Antibody Fv variants against a bacterial polymerase nucleotidyl transferase domain-containing protein

The target is a bacterial polymerase nucleotidyl transferase domain-containing protein, possibly a single domain of it: MNQSVAAKKELSSLTSSEREAVQEFARVLRERFGRMVREIILFGSRARGQGDRESDIDILIVMTNLSWEIKRTISELAAVENMKHGVLISTVRYNSATWENPVIKASPFGTAVREQGIWL

The starting Fv, with its heavy chain (HC) and light chain (LC) each numbered sequentially, is: VH: QVQLVQSGAEVKKPGASVKVSCKASGYTFTFDIINWMRQAPGQGLEWMGWIHTEFGVPTYADKFQGRVTFTLDTSISTAYMELSRLRSDDTAVYYCAREKYDPDIRTVLLIWGQGTLVTVSS VL: DVVMTQSPLSLPVTLGQPASISCRSSQSLRPRSWFSKLHWYLQKPGQSPQLLIYEISNRASGVPDRFSGSGSGTDFTLKISRVEAEDVGVYYCMQDQPDLITFGQGTKLEIK

In silico complex, binder last:
Amino acid sequence: MNQSVAAKKELSSLTSSEREAVQEFARVLRERFGRMVREIILFGSRARGQGDRESDIDILIVMTNLSWEIKRTISELAAVENMKHGVLISTVRYNSATWENPVIKASPFGTAVREQGIWL
Amino acid sequence: QVQLVQSGAEVKKPGASVKVSCKASGYTFTFDIINWMRQAPGQGLEWMGWIHTEFGVPTYADKFQGRVTFTLDTSISTAYMELSRLRSDDTAVYYCAREKYDPDIRTVLLIWGQGTLVTVSS
Amino acid sequence: DVVMTQSPLSLPVTLGQPASISCRSSQSLRPRSWFSKLHWYLQKPGQSPQLLIYEISNRASGVPDRFSGSGSGTDFTLKISRVEAEDVGVYYCMQDQPDLITFGQGTKLEIK
């Protein structure tokens, strides 16, 4: 399976440092949370092939469970990547029930992420 | 070497509860997910749910919701499964299994305990 | 809810001959989700289950190359090119999603 090559092509709007940070962030999330991480999706202008170095790198993380502690840990992991690579990862967190809710699915956000997002 | 050592066999009467322990050795008990499965005599494997060892967050399979509780004692690297209101058809070997994400092959591997026989008889 | 259906449930095989086990899921297993995967386990008599094949086709460490897995979507197959005495036991397919693990019913392989 050639997923790493496909992901690299889809991440062409990111610099190599930004791409490294995003790929490392996804790996660290999966190492820390295991199966609790349902999906990790790049969205927003960077997923559309737009934006510049000053634009946030918007990442949606869908979790089986969310708590204030889990949200805090996700934010801390993103902050580590931001400091290490000099990038601007910004996170949105949903639990599975919220992400699959018909109202959310049909919303402009839910539709845009599903149509334009890049799965990590 | 990573090992999961489970508590010994138990004999229970219907209506009682059982608590099976699963002690980890050979690694730090953090960033793990512990799964619980069971296998009735002559039957296949049945998943009961999992718990994350850092956050203490359980997920229970629908069949066991309301009768099973997963807990942790992180000070002794031990996970627990408690099944209440036992019935004779709860007689099974109960297994814990640790999930380990391997970033090189990008997959989750299960490391199984030795199993605990729980017999429910009147 | 994902149901995993194996066939056959009983598989008597002559030593040295090939064997094939089928596993069908009630829902397509999505390739983008690293947790929506298909694995194969062997439970030898009196032992805990052990991993044979992970992610459809990858052999676990120490598994002989006579074992192979294939499939996609809803249909998956485990093959043994030449059955040996040590291969006896019950074979399970397992789907692995973030909030749900489901096993097939098991296929008992025995030497006839």

All structures and binding effects described here are predicted by computation, and none has been measured in a laboratory.

Trial 1 makes HC F55K and LC P98Q. HC F55, in CDR-H2, rests against target F33, E69, I70 and T73, and LC P98, in CDR-L3, against target R38. If these edits are applied, predicted binding goes down sharply. The variant cannot be placed on the target with confidence, so its contacts are unknown. Lysine may suit the hydrophobic patch at target F33 and I70 poorly, but neither edit is tested alone.

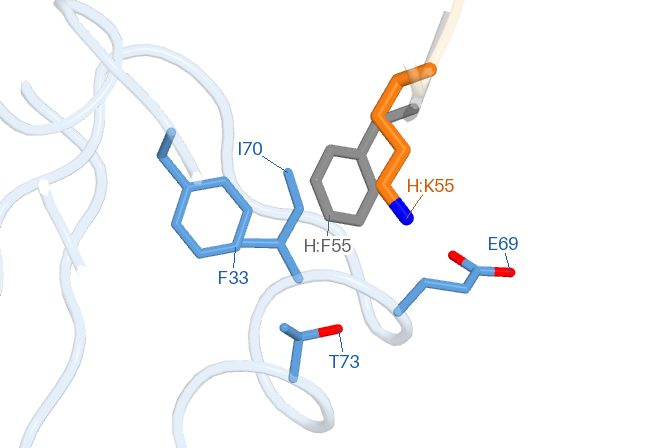
HC F55K, with the old side chain in gray, the new one in orange, and target F33, E69, I70 and T73 in blue. Each close-up shows one of several predicted models, with close polar atoms joined by dashes; a bond that most other predictions lack is treated as absent in the text.

Trial 2 makes HC V108Y and LC W34F. HC V108, in CDR-H3, has no stable target contact, while LC W34, in CDR-L1, lies against target R30. The variant is a keeper, predicted to bind far better than the start. HC Y108 reaches target R30 and G34 and hydrogen bonds to the G34 backbone, and LC F34 still meets target R30. The tyrosine plausibly fills space that valine cannot reach, though the smaller LC ring may also help. Both edits enter the running best.

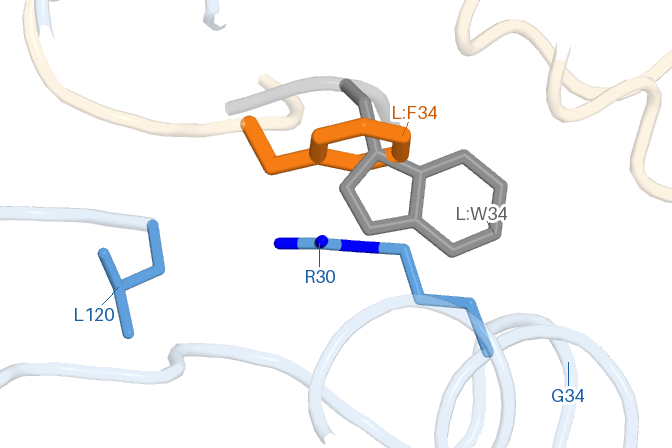
LC W34F beside target R30, G34 and L120.

Trial 3 makes HC V57L and HC R106I. HC V57, in CDR-H2, touches target N65. HC R106, in CDR-H3, hydrogen bonds to target Q3 and sits near the like charge of target R30. In terms of predicted binding, the pair makes the binder inferior to the running best. HC L57 only grazes target M36, N65, S67 and I70, and HC I106 holds no contact. The lost hydrogen bond and looser fit may outweigh any relief of charge repulsion.

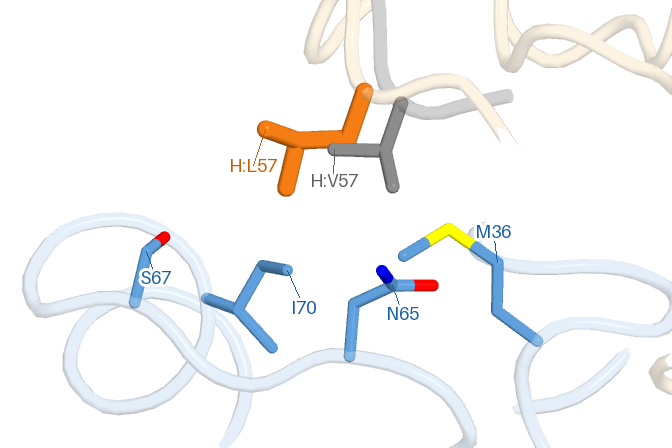
HC V57L with target M36, N65, S67 and I70.

Trial 4 makes HC F31Y and HC W50H. HC F31, in CDR-H1, leans on target R32, and HC W50, in CDR-H2, covers target R35 and M36. What the variant does to modelled binding is reduce it. HC Y31 keeps its contact, and HC Y108 gains a hydrogen bond to the target R30 backbone, but HC H50 touches only target R35. Histidine is probably too small to reach target M36 as well, although the added hydroxyl at HC 31 could share the blame.

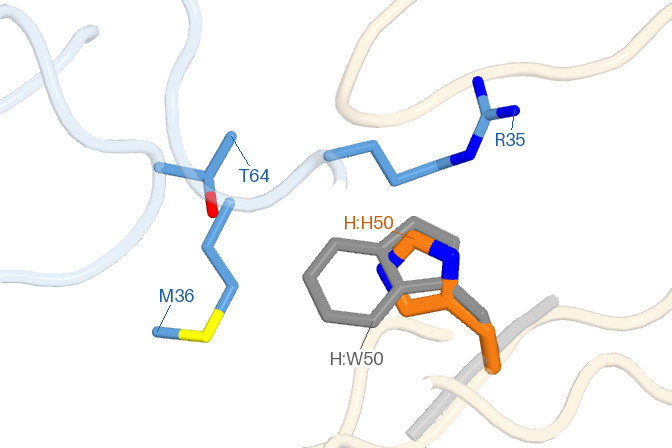
HC W50H near target R35, M36 and T64.

Trial 5 makes LC F34W and LC F35Y, both in CDR-L1. LC F34 touches target R30, and LC F35 touches target R35 and R38. Carrying these edits, the binder is predicted to be impaired relative to the running best. LC W34 still meets target R30, while LC Y35 keeps target R38 and loses target R35. The bulkier pair may seat this loop less snugly.

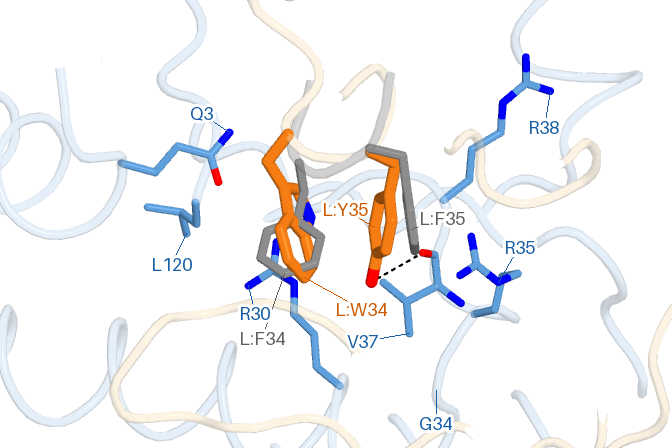
LC F35Y and LC F34W among target residues including R30, R35 and R38.

Trial 6 makes HC F55M, LC D96W and LC P98Q. HC F55 contacts target F33, E69 and I70. In CDR-L3, LC D96 forms a salt bridge with target R35, and LC P98 touches target R38. Computed affinity after these edits stands far below that of the running best. HC M55 meets target M36 and I70, LC W96 lies against target R35, and LC Q98 only brushes target R35 and R38. HC V57 loses target N65. New hydrogen bonds from HC N35 and HC Y108 apparently cannot make up for the lost salt bridge and aromatic packing.

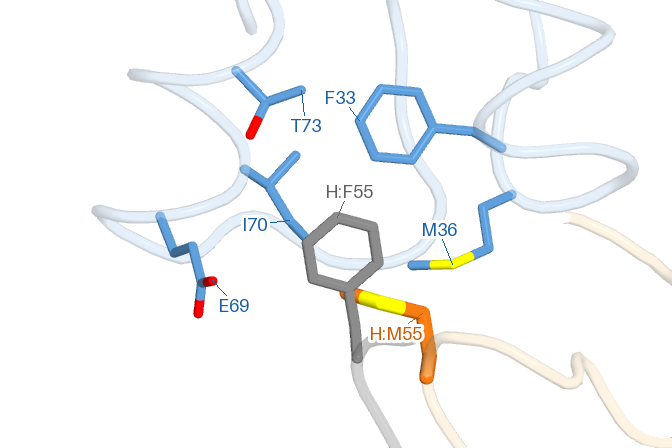
HC F55M with target F33, M36, E69, I70 and T73.

Trial 7 makes HC P103E and LC R32F. HC P103, in CDR-H3, touches target R27. LC R32, in CDR-L1, lies along target W119 and hydrogen bonds to the target R114 backbone. If the pair is applied, binding is expected to go down. HC E103 adds a salt bridge with target R27, but LC F32 has no lasting contact. Phenylalanine's side chain cannot donate the hydrogen bond, and that loss may cost more than the new charge pair returns.

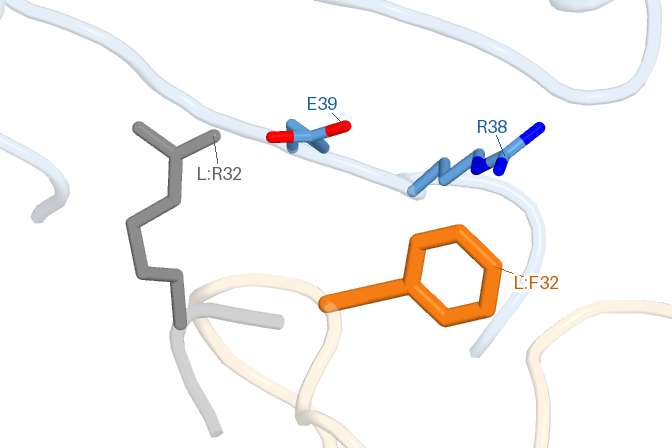
LC R32F near target R38 and E39, with the old binder superposed on the new pose.

Trial 8 makes HC Y101G and HC Y108H, both in CDR-H3. HC Y101 spans target R27, R30 and E31, while HC Y108 touches target R30 and G34 and bonds to the G34 backbone. The variant is one to drop, as it is predicted to bind worse. HC G101 only skims target R30, E31 and G34, and HC H108 makes no stable contact. Shortening both side chains likely leaves this helix and the adjoining loop poorly covered.

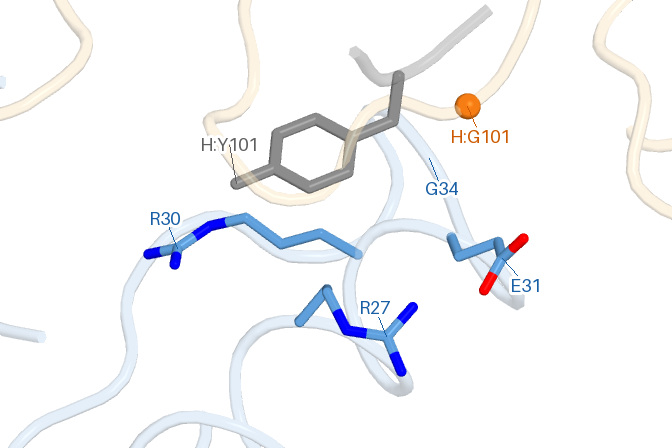
HC Y101G beside target R27, R30, E31 and G34.

Trial 9 makes HC H52V and HC V57D, both in CDR-H2. HC H52 hydrogen bonds to the target R32 backbone and rests on target F33 and M36, and HC V57 touches target N65. In terms of predicted binding, the edits make the binder far inferior to the running best. HC V52 retains only faint contacts, and HC D57 holds none. Valine cannot replace histidine's hydrogen bond, and aspartate may prefer water to this surface.

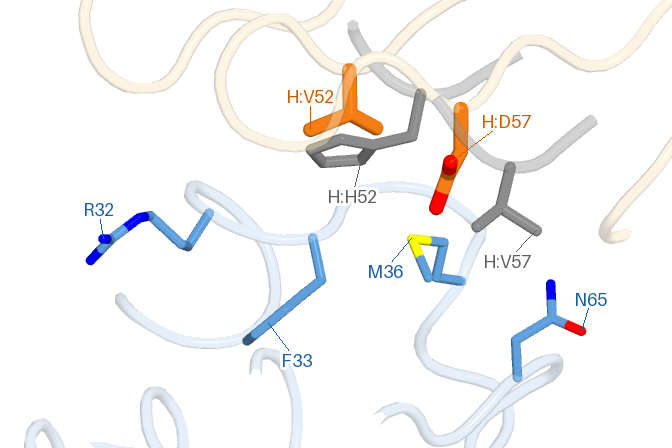
HC H52V and HC V57D with target R32, F33, M36 and N65.

Trial 10 makes LC R32K and LC Q97E. LC R32 engages target W119 and the target R114 backbone, and LC Q97, in CDR-L3, bonds to target R35 through its own backbone. What the variant does to predicted binding is improve it. Both new residues keep the old contacts, so these do not explain the gain. Elsewhere, HC R106 bonds to the target L120 backbone and HC Y108 reaches target R35, hinting at a subtle reseating. Both edits are carried forward.

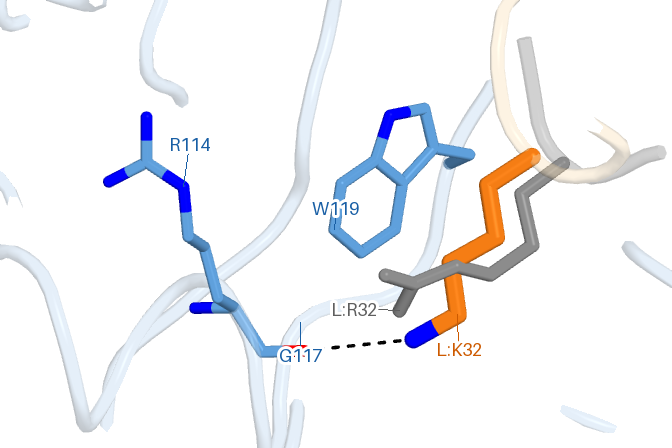
LC R32K near target R114, G117 and W119.

Trial 11 makes HC F31Y, HC Y108T and LC F34W. HC F31 touches target R32, and HC Y108 rests on target G34 and R35 while bonding to the G34 backbone. LC F34 touches target R30, and its backbone bonds to target E39. Carrying these edits, the binder is severely impaired in modelled binding. HC Y31 keeps its contact, HC T108 has none, and LC W34 shifts to target N2 and Q3. LC D99 gains a salt bridge with target R38, but LC F35 loses that residue and HC R106 loses target L120. The pattern suggests that both CDR-H3 and CDR-L1 are disturbed.

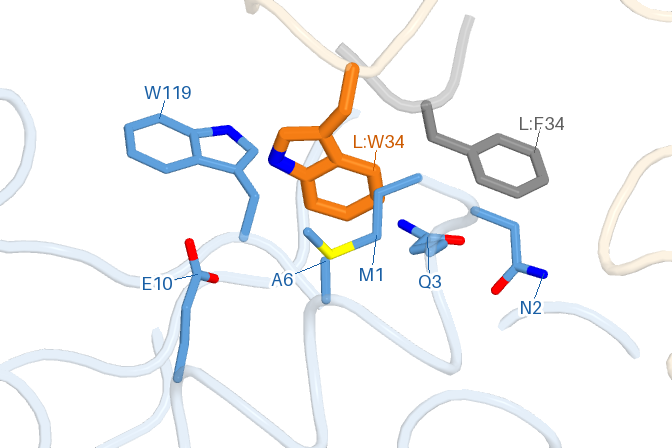
LC F34W near target residues including N2, Q3 and W119, with the old binder superposed on the new pose.

Trial 12 makes HC Y108T and LC K32R. HC Y108 holds target G34 and R35, and LC K32 engages target R114 and W119. Expected affinity after these edits stands below that of the running best. HC T108 again lacks contact, although LC F35 picks up target G34. LC R32 keeps target W119 but trades the bond to target R114 for a backbone bond to target Q3. Threonine is probably too short to stand in for tyrosine, and the trade may add to the cost.

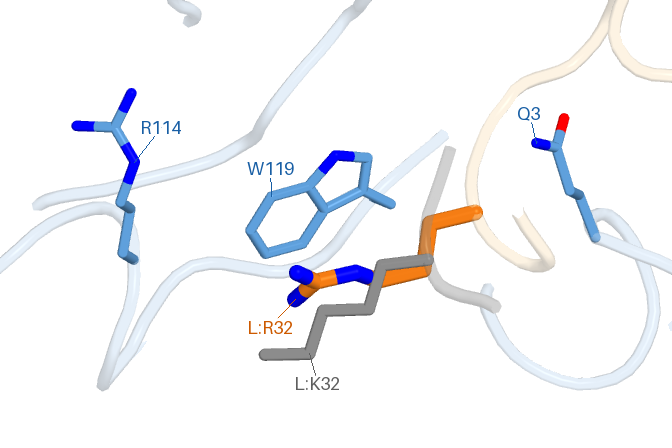
LC K32R with target Q3, R114 and W119.

Trial 13 makes HC Y108T and LC F34W, replacing the tyrosine on target G34 and R35 and the phenylalanine at target R30 and E39. If both are applied, predicted binding goes down steeply. HC T108 holds nothing, while LC W34 touches target R30 and V37 and moves its backbone bond from target E39 to Q3. LC P98 and LC D99 gain polar contacts, and HC R106 loses target L120. The fall is larger than in trial 12, which shares HC Y108T, suggesting that tryptophan at LC 34 carries its own penalty.

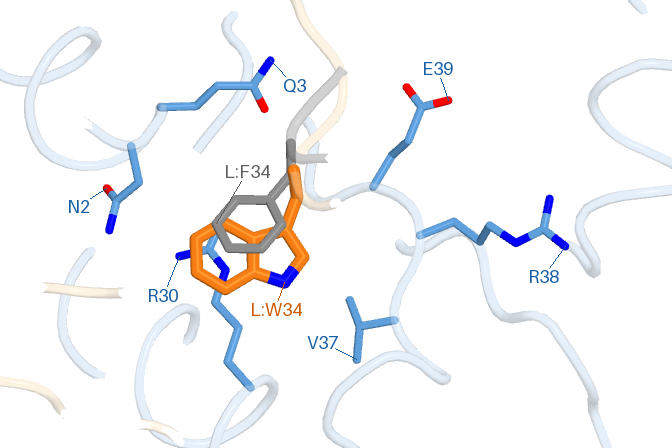
LC F34W among target residues including Q3, R30, V37 and E39.

Trial 14 makes LC R30A and LC P98Y. LC R30, in CDR-L1, sits near the like charge of target R38, which LC P98 touches. The variant is one to drop, with weaker predicted binding. LC A30 makes no contact, and the backbones of LC Y98, D96 and E97 bond to target R38. However, LC F34 leaves target R30 for Q3, LC F35 loses target R35, and HC R106 loses target L120. Removing the rigid proline may rearrange the LC loops at the expense of their packing.

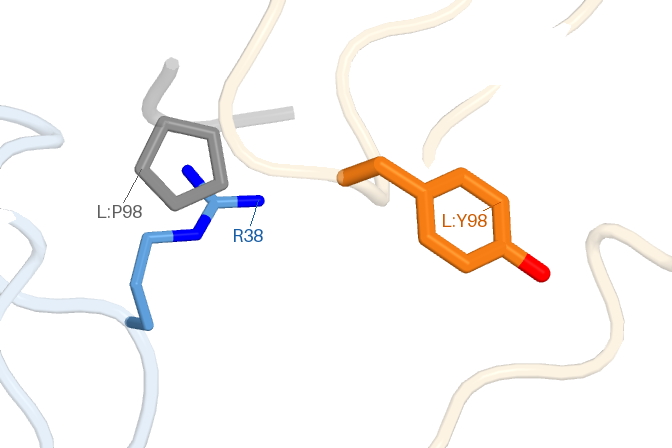
LC P98Y beside target R38, with the old binder superposed on the new pose.

Trial 15 makes HC P58T, LC F35W and LC E97Q. HC P58, in CDR-H2, has no stable contact, LC F35 lies against target R35 and R38, and the LC E97 backbone bonds to target R35. In terms of predicted binding, the edits make the binder superior to the running best. LC W35 keeps the packing and adds hydrogen bonds to the backbone of target V37 and R38, and LC D99 gains a salt bridge with target R38. Contacts at HC 58 and LC 97 are unchanged, so the indole, with its NH donor, is a plausible but unisolated contributor. All three edits are kept.

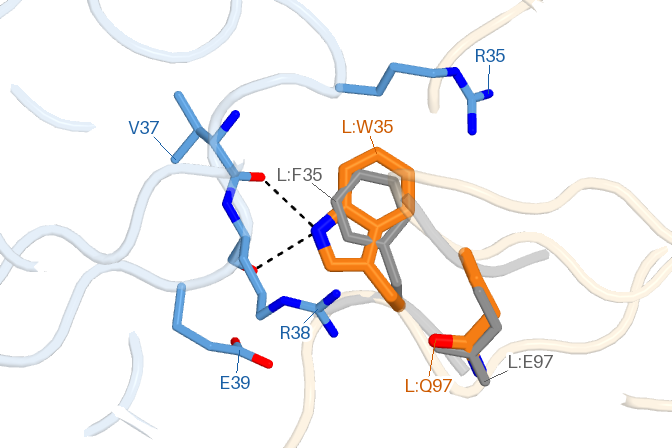
LC F35W and LC E97Q with target R35, V37, R38 and E39.

Trial 16 makes HC H52I, HC V57L and LC F34Y. HC H52 engages target R32, F33 and M36, HC V57 touches target M36 and N65, and LC F34 meets target R30 and E39. What the variant does to computed binding is reduce it greatly. No reliable placement emerges, so contacts cannot explain the result. Loss of the histidine's hydrogen bond is one possible cause, as in trial 9.

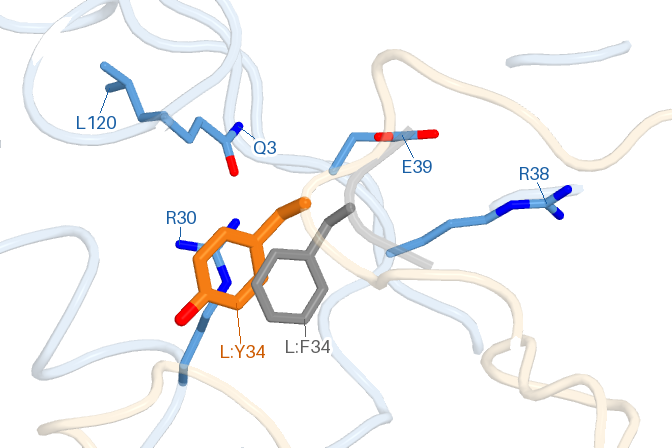
LC F34Y near target Q3, R30, R38, E39 and L120.

The overall best is the trial 15 design, which differs from the start by HC P58T, HC V108Y, LC R32K, LC W34F and LC F35W. It has a confidently modelled interface and is predicted to bind far better than the start. Its sequence is: VH: QVQLVQSGAEVKKPGASVKVSCKASGYTFTFDIINWMRQAPGQGLEWMGWIHTEFGVTTYADKFQGRVTFTLDTSISTAYMELSRLRSDDTAVYYCAREKYDPDIRTYLLIWGQGTLVTVSS VL: DVVMTQSPLSLPVTLGQPASISCRSSQSLRPKSFWSKLHWYLQKPGQSPQLLIYEISNRASGVPDRFSGSGSGTDFTLKISRVEAEDVGVYYCMQDQPDLITFGQGTKLEIK

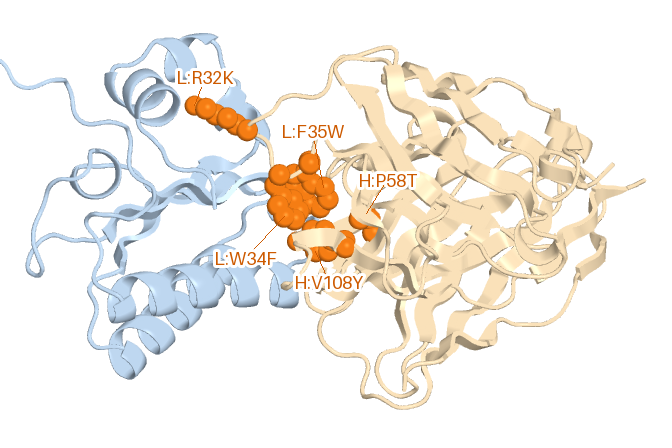
The whole final complex, with the target in pale blue, the binder in pale orange, and side chains that differ from the start as orange spheres.

The predictions favor a binder that surrounds the target's arginine-rich stretch from R27 to R38 with aromatic rings and well-placed acids. Target R35 is central, paired with HC E99 and LC D96 and flanked by tryptophans at HC 50 and LC 35. HC E54 pairs with target R32, LC D99 pairs with target R38, and HC Y101 covers the helix. The patch around target F33, M36 and I70 is best served by phenylalanine at HC 55 and a compact valine at HC 57.

They also favor side chains that can hydrogen bond to the target's backbone: histidine at HC 52, tyrosine at HC 108, lysine at LC 32 and tryptophan at LC 35. They disfavor variants that shrink the HC aromatics, put aliphatic residues at HC 52, enlarge LC F34, or replace LC D96 or LC P98. Extra polar contacts or relief of charge repulsion do not rescue these variants once established packing is lost. Because every trial combines edits, each single-position preference remains an inference.